# Side-chain preferences of a minibinder against SlyX

Target, protein SlyX from *Clostridium neonatale*: MAYNADILESITKLSIEFNNKLDNLYFELNSVKQSISVLNNKLSDTAASIDNTINKINNIIKDTDEFNKSNLSPQELYMLSSDLKFLVHKMQESEKYLFDLKYFNEHHK

Starting binder, 73 residues: MKSIKGITKEADERKQQFIEHIKGANPAAEKLAKLIEKQEKKDGKTKKSEKHLKELEEAIEANRKILKELEAL

Here is the predicted structure of the unmutated complex.
Amino acid sequence: MAYNADILESITKLSIEFNNKLDNLYFELNSVKQSISVLNNKLSDTAASIDNTINKINNIIKDTDEFNKSNLSPQELYMLSSDLKFLVHKMQESEKYLFDLKYFNEHHK
Amino acid sequence: MKSIKGITKEADERKQQFIEHIKGANPAAEKLAKLIEKQEKKDGKTKKSEKHLKELEEAIEANRKILKELEAL
């Protein structure tokens, strides 16, 4: 009799402690999910702004092609081309990281 | 499966990477603006050169605003 009552009391106490730990994990997970969602939206805005910058630079260069040929030194053109290449690389990395966050958000709901 | 602490750290690292990416966007735009200004000193201002400089300045300012927003997160 007494041993069975002690065992039941111990199981009940462990159940309460376990449920409290689950509740805390649930709240922490939801907080992380919301933070990631906000961040993902801001990273999307960031990628769009960088893309807009790249597009404007490319359009200006196309619009001034005769200007560039007659007024830019080979070194200046090479350095601008190098800077754009680097910016394109950064944009590709930004898009990759957005996909990684989106994948996590979709698969850990 | 990653822990919640591991996921939070990874998210912060990605935020910092995007901060560096947006900081990197303006140097190319600023360099092109400088080249256009150099041409303006040589050949004078045109409607086209003024339009291009305005577009670059607007892009630069938009990027600075987003950077401030990212840093506030």
């Amino acid at each position: 009799m007494a041993y069975n009552a002690d065992i039941l009391e111990s199981i009940t106490k462990l159940s309460i402690e376990f449920n409290n730990k689950l509740d805390n994990l649930y709240f922490e997970l939801n907080s992380v999910k919301q933070s990631i969602s906000v961040l993902n939206n801001k990273l999307s805005d960031t990628a769009a702004s960088i893309d807009n910058t790249i597009n404007k630079i490319n359009n200006i260069i196309k619009d001034t092609d005769e200007f560039n040929k007659s007024n830019l030194s080979p070194q200046e053109l090479y350095m601008l081309s190098s800077d754009l290449k680097f910016l394109v690389h950064k944009m590709q990395e930004s898009e990759k990281y957005l996909f990684d966050l989106k994948y996590f958000n979709e698969h850990h709901k | 499966m990653k822990s919640i602490k591991g996921i939070t750290k990874e998210a912060d690292e990605r935020k910092q990477q995007f901060i560096e990416h947006i900081k990197g966007a303006n140097p190319a735009a600023e360099k092109l603006a400088k080249l256009i200004e150099k041409q303006e000193k040589k050949d004078g201002k045109t409607k086209k050169s003024e339009k291009h400089l305005k577009e670059l300045e607007e892009a630069i300012e938009a990027n600075r605003k987003i950077l401030k927003e990212l840093e506030a997160l």

The site lay along the target's helices. Binder helix 1 ran from target L29 and F104, past a hydrophobic stretch including L43, I50 and L80, to the loop at N71. Helix 2 returned along target D63, I60, T53, S49 and K42. All structures and binding outcomes were computed, not measured.

## Contacts along both helices

The F18L/A25G/L35A/N63S change seemed to hurt predicted binding severely. Binder F18 had rested against target L43, T46 and S94, L35 against target L72 and E76, and N63 had hydrogen-bonded to target S49 and T53. All four side chains shrank, plausibly removing support, and no reliable pose emerged.

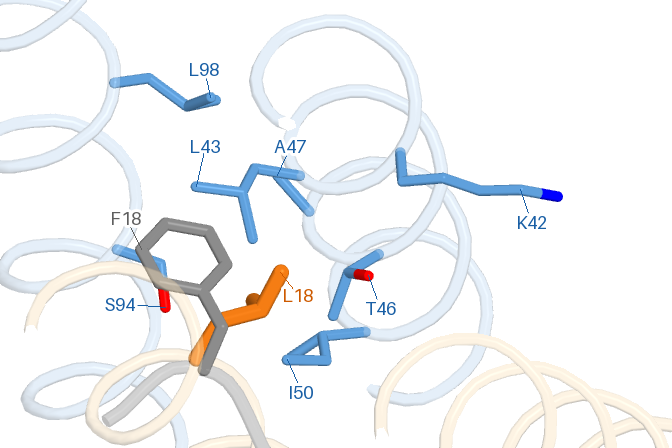
F18L on the earlier pose near target L43, T46 and S94, with the old side chain gray, the new orange and target residues blue. Dashes in these pictures mark polar contacts in a single prediction; the text counts only contacts that most of the models share.

Once L35H/A59N/A62T/E69W was introduced, the modelled interaction weakened greatly. Tryptophan could not retain the salt bridge from binder E69 to target K42, and two alanines near the target grew, but the complex was too uncertain to reveal a cause.

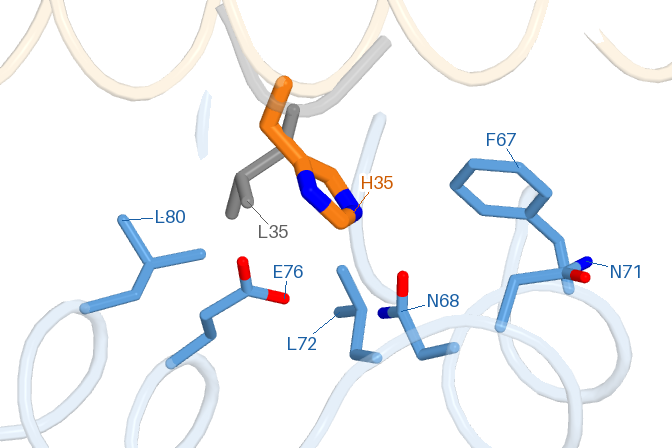
L35H on the earlier pose, near target L72 and E76.

With A11Y/F18Y/D43H, the target was predicted to be held more tightly, and this became the running best. Binder Y11 packed against target I36 and L101, perhaps filling space left by alanine. Y18 kept the phenylalanine's partners, while H43, like the aspartate, only grazed target N71.

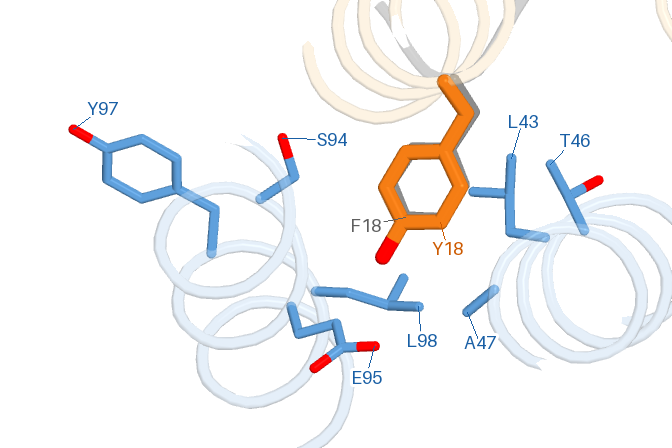
F18Y beside target L43, T46 and S94.

The I4L/E55G/E69D change appeared to lower predicted affinity sharply, leaving no dependable pose. Binder I4 had contacted target L29 and V32. Glycine may have destabilized helix 2, and the shorter D69 may have struggled to reach target K42.

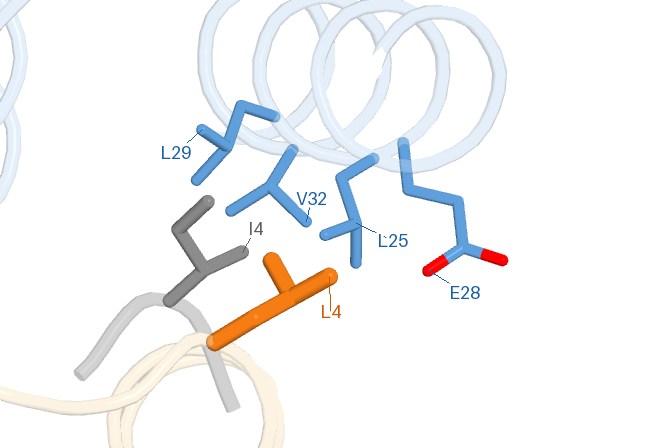
I4L beside target L29 and V32.

Once A25P/A29E/I66V/E69D was introduced, computed binding fell steeply and the binder could not be placed with confidence. Binder A25 had lain against target I50, and I66 against target T46. Proline, which lacks a backbone amide hydrogen, may have disrupted helix 1.

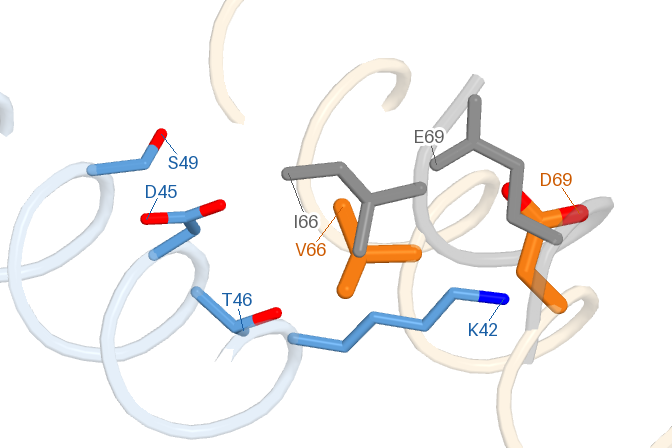
I66V/E69D beside target K42 and T46.

With A25V/L35Y/E55D/N63S, a far weaker hold was expected, and the pose was unresolved. Valine added bulk near target I50, as did tyrosine near target E76, while serine may have been too short to bridge target S49 and T53.

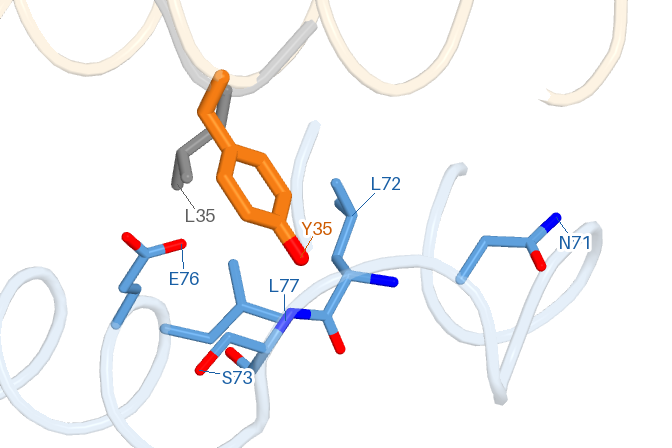
L35Y on the earlier pose, near target L72 and E76.

The K48Y/H52V/N63S change seemed highly damaging to predicted binding. Binder H52 had contacted target I60 and hydrogen-bonded to target D63, a bond valine cannot make. The binder adopted a different pose, with Y48 and V52 near target L77 and S63 against target M91, suggesting that the original polar contacts helped set its alignment.

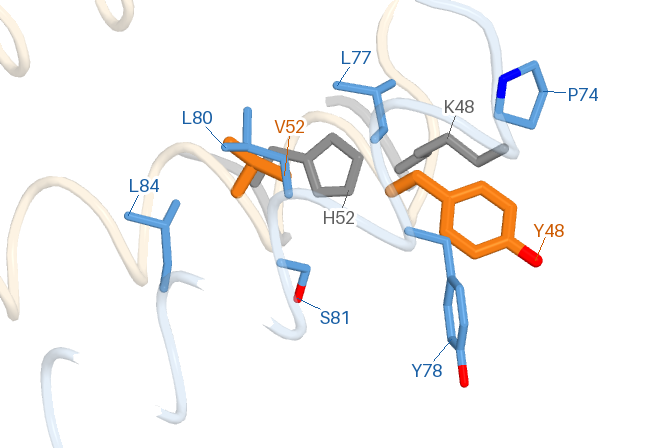
H52V/K48Y near target L77, Y78 and L80, with the old binder laid onto the new pose.

Once Y11I/K38H/L56M was introduced, the predicted interaction became much weaker, with no trustworthy arrangement. The mutations removed the ring lying against target I36 and L101 and replaced the leucine against target I60; binder K38 had scarcely reached target E76.

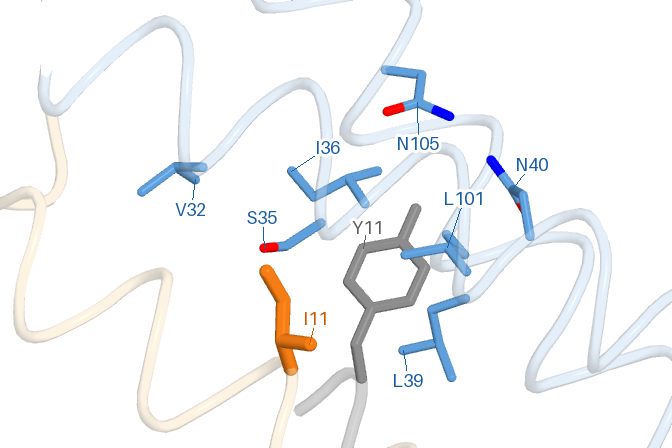
Y11I beside target I36 and L101.

## The middle of helix 1

With A25I alone, the target was predicted to be held far more weakly. Binder A25 had fitted against target I50, whereas I25 met target M91, and binder K2 lost target F104. The site probably lacked room for a branched side chain.

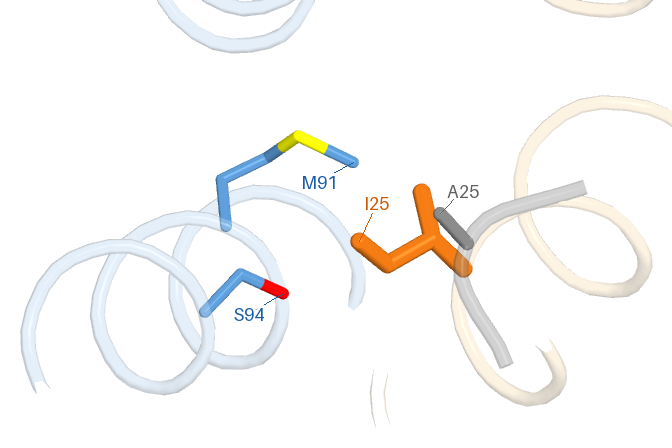
A25I near target M91 and S94, with the old binder laid onto the new pose.

The A29N change seemed to hurt modelled binding badly, and no pose was convincing. Binder A29 had only brushed target T53 and I57, so crowding or burial of a polar amide was a likelier cause than lost contact.

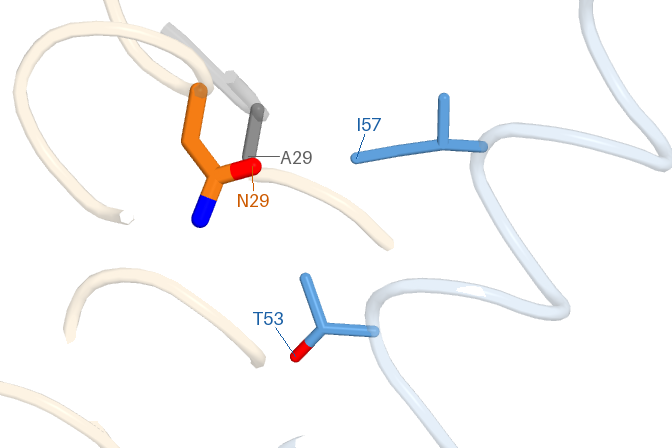
A29N on the earlier pose, near target T53 and I57.

Once I22E/A28R/N63S was introduced, predicted affinity dropped sharply, without a credible pose. Binder I22 had packed against target T46 and I50, and A28 had faced target I57, L80 and L84. Charges were probably costly in these largely nonpolar surroundings, although N63S may also have contributed.

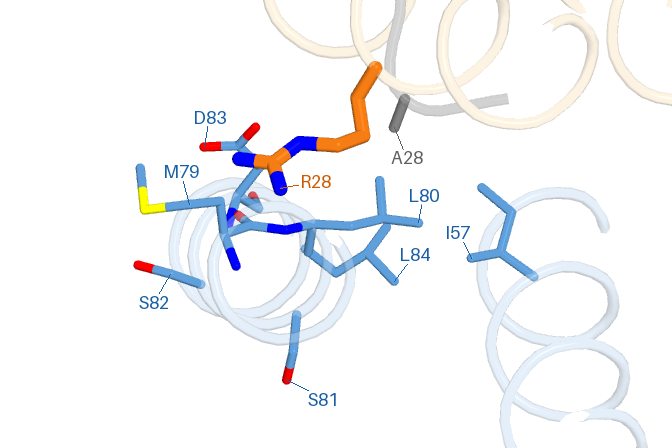
A28R on the earlier pose, near target L80, D83 and L84.

With Q17A/A29R/K38E, the expected hold was much looser. Binder R29 hydrogen-bonded to target S49 and T53, but the pose shifted, Y11 lost target L101, and neither A17 nor E38 made a steady contact. The new bonds apparently did not compensate for the rearrangement.

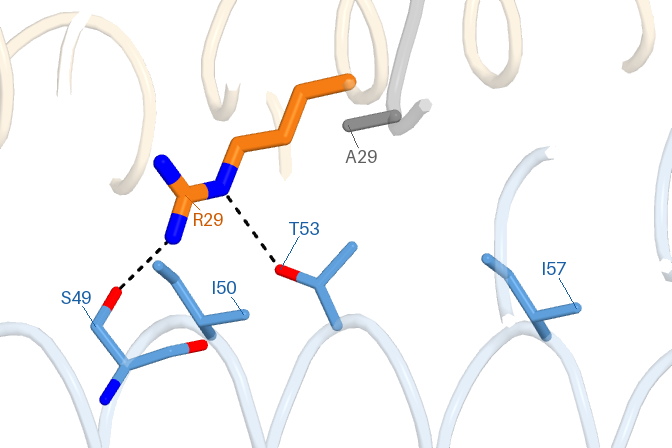
A29R beside target S49 and T53.

The A28L change seemed to help predicted binding and was carried into the running best. Where alanine had hardly reached the target, leucine packed against target L80, D83, L84 and L87, probably filling a hydrophobic hollow. Binder Q17 also gained a hydrogen bond to target S94.

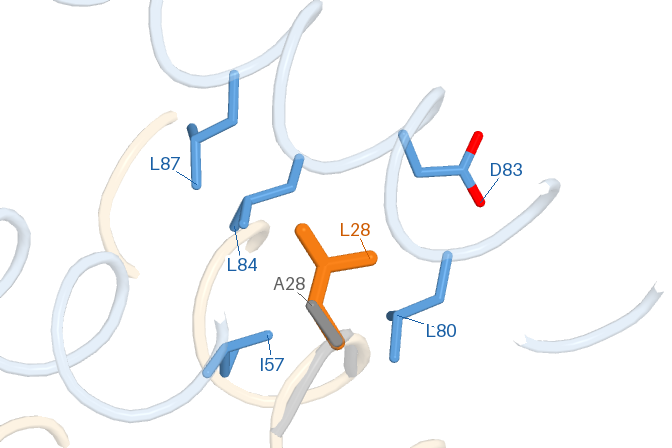
A28L among target L80, D83, L84 and L87.

Once L32D/L56I/A62G was introduced, the computed interaction weakened drastically and its geometry became uncertain. Binder L32 had sat among target I57, I60 and L80, with L56 also against target I60. Burying aspartate there was a likely liability, though it was not tested alone.

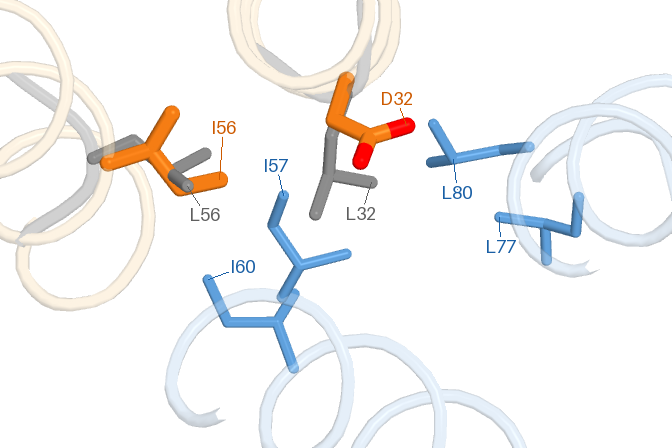
L32D/L56I on the earlier pose, near target I57, I60 and L80.

## The flanks and centre of the interface

With Y11A/R14L/H43D/K48R, the target was predicted to be held more tightly, giving a new running best in which A11 and D43 were restored. Binder L14 kept the arginine's contacts with target Y97 and L98 and added L43 and S94, consistent with a preference for nonpolar packing. R48 retained the salt bridge to target D63 and added target F67. Although A11 kept only target L101, binder I7 reached target I36, and Y18 gained target A47 and M91. No mutation could be credited individually.

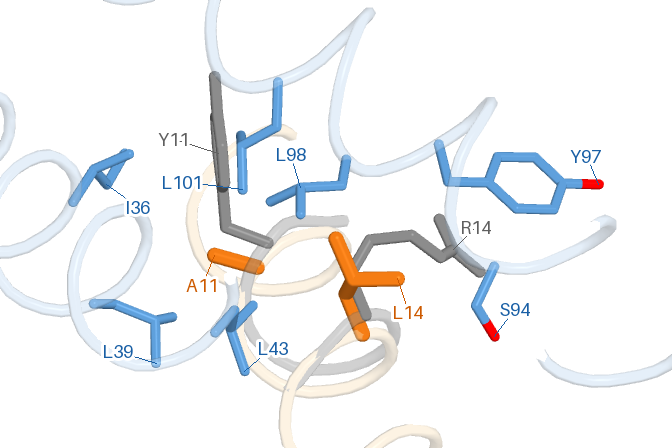
Y11A/R14L near target L43, Y97, L98 and L101.

The D43N/E55S/A62S change seemed to do little to predicted binding and was not retained. Binder position 43 lost its hydrogen bond to target N71, S55 made a backbone hydrogen bond with target K56, and S62 remained marginal. These positions appeared tolerant, unless their effects cancelled.

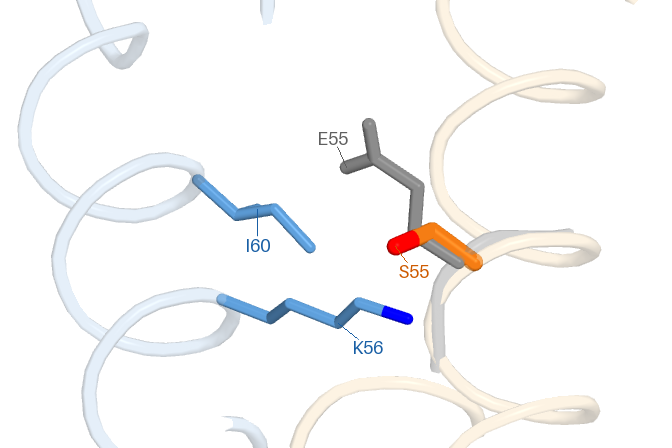
E55S beside target K56 and I60.

Once A29I was introduced, the modelled interaction weakened greatly. Binder I29 pressed against target T53, while N63 lost its hydrogen bond to that residue and Y18 lost target M91. The added bulk apparently displaced more useful contacts.

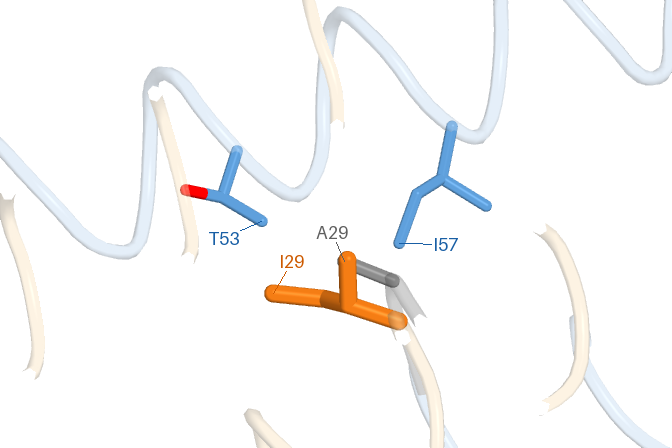
A29I beside target T53 and I57.

With H52Y, the target was expected to be held about equally tightly, and the running best stood. Tyrosine reproduced the histidine's packing against target I60 and hydrogen bond to target D63, although binder R48 lost its salt bridge and I7 lost target I36.

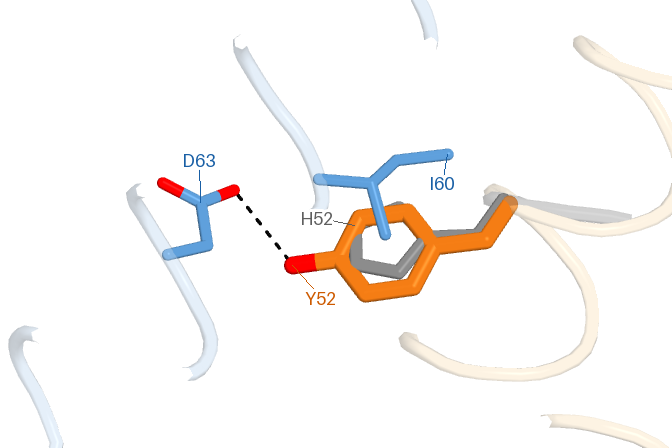
H52Y beside target I60 and D63.

The I4L/Q17M/A29L change seemed to hurt predicted affinity severely, leaving the placement unclear. Methionine could not preserve the hydrogen bond from binder Q17 to target S94, and L29 may have crowded target T53. Any effect of reshaping binder I4 was inseparable from these.

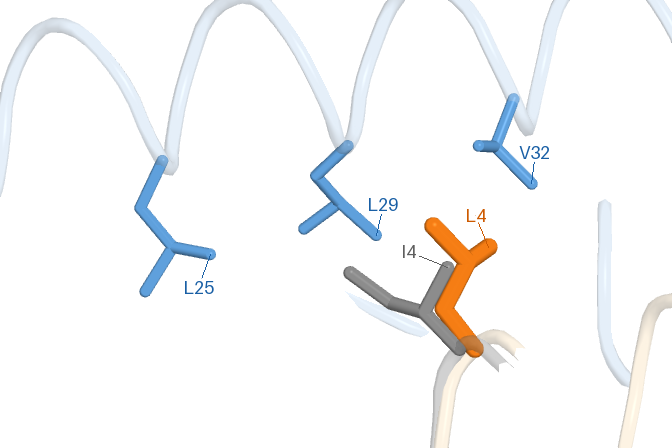
I4L on the earlier pose, near target L25, L29 and V32.

## The interface as a whole

The best design carried R14L/F18Y/A28L/K48R and was predicted to bind far better than the start, with a confidently modelled interface: MKSIKGITKEADELKQQYIEHIKGANPLAEKLAKLIEKQEKKDGKTKRSEKHLKELEEAIEANRKILKELEAL

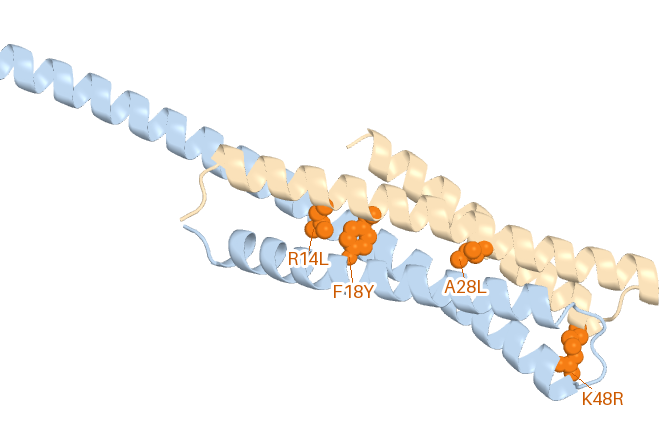
The final complex, with the target pale blue, the binder pale orange and side chains differing from the start as orange spheres.

The predictions favored a hydrophobic face on binder helix 1: leucine at 14 against target Y97 and L98, an aromatic ring at 18 near target L43, isoleucine at 22 against target I50, and leucines at 28 and 32 around target L80. Of these, only the benefit of L28 was isolated. On helix 2, the favored designs paired a basic residue at 48 and a hydrogen-bonding ring at 52 with target D63, asparagine at 63 with target S49 and T53, and glutamate at 69 with target K42.

The predictions also favored keeping alanine at binder positions 25 and 29, where every variant with a replacement fared far worse, including the single mutations. On the weaker evidence of combined mutations, they disfavored charge at 22, 28 or 32 and shorter side chains at 63 or 69. Added hydrophobic bulk helped at 28 but hurt at neighboring 29, so a lightly contacting alanine did not necessarily mark room to grow.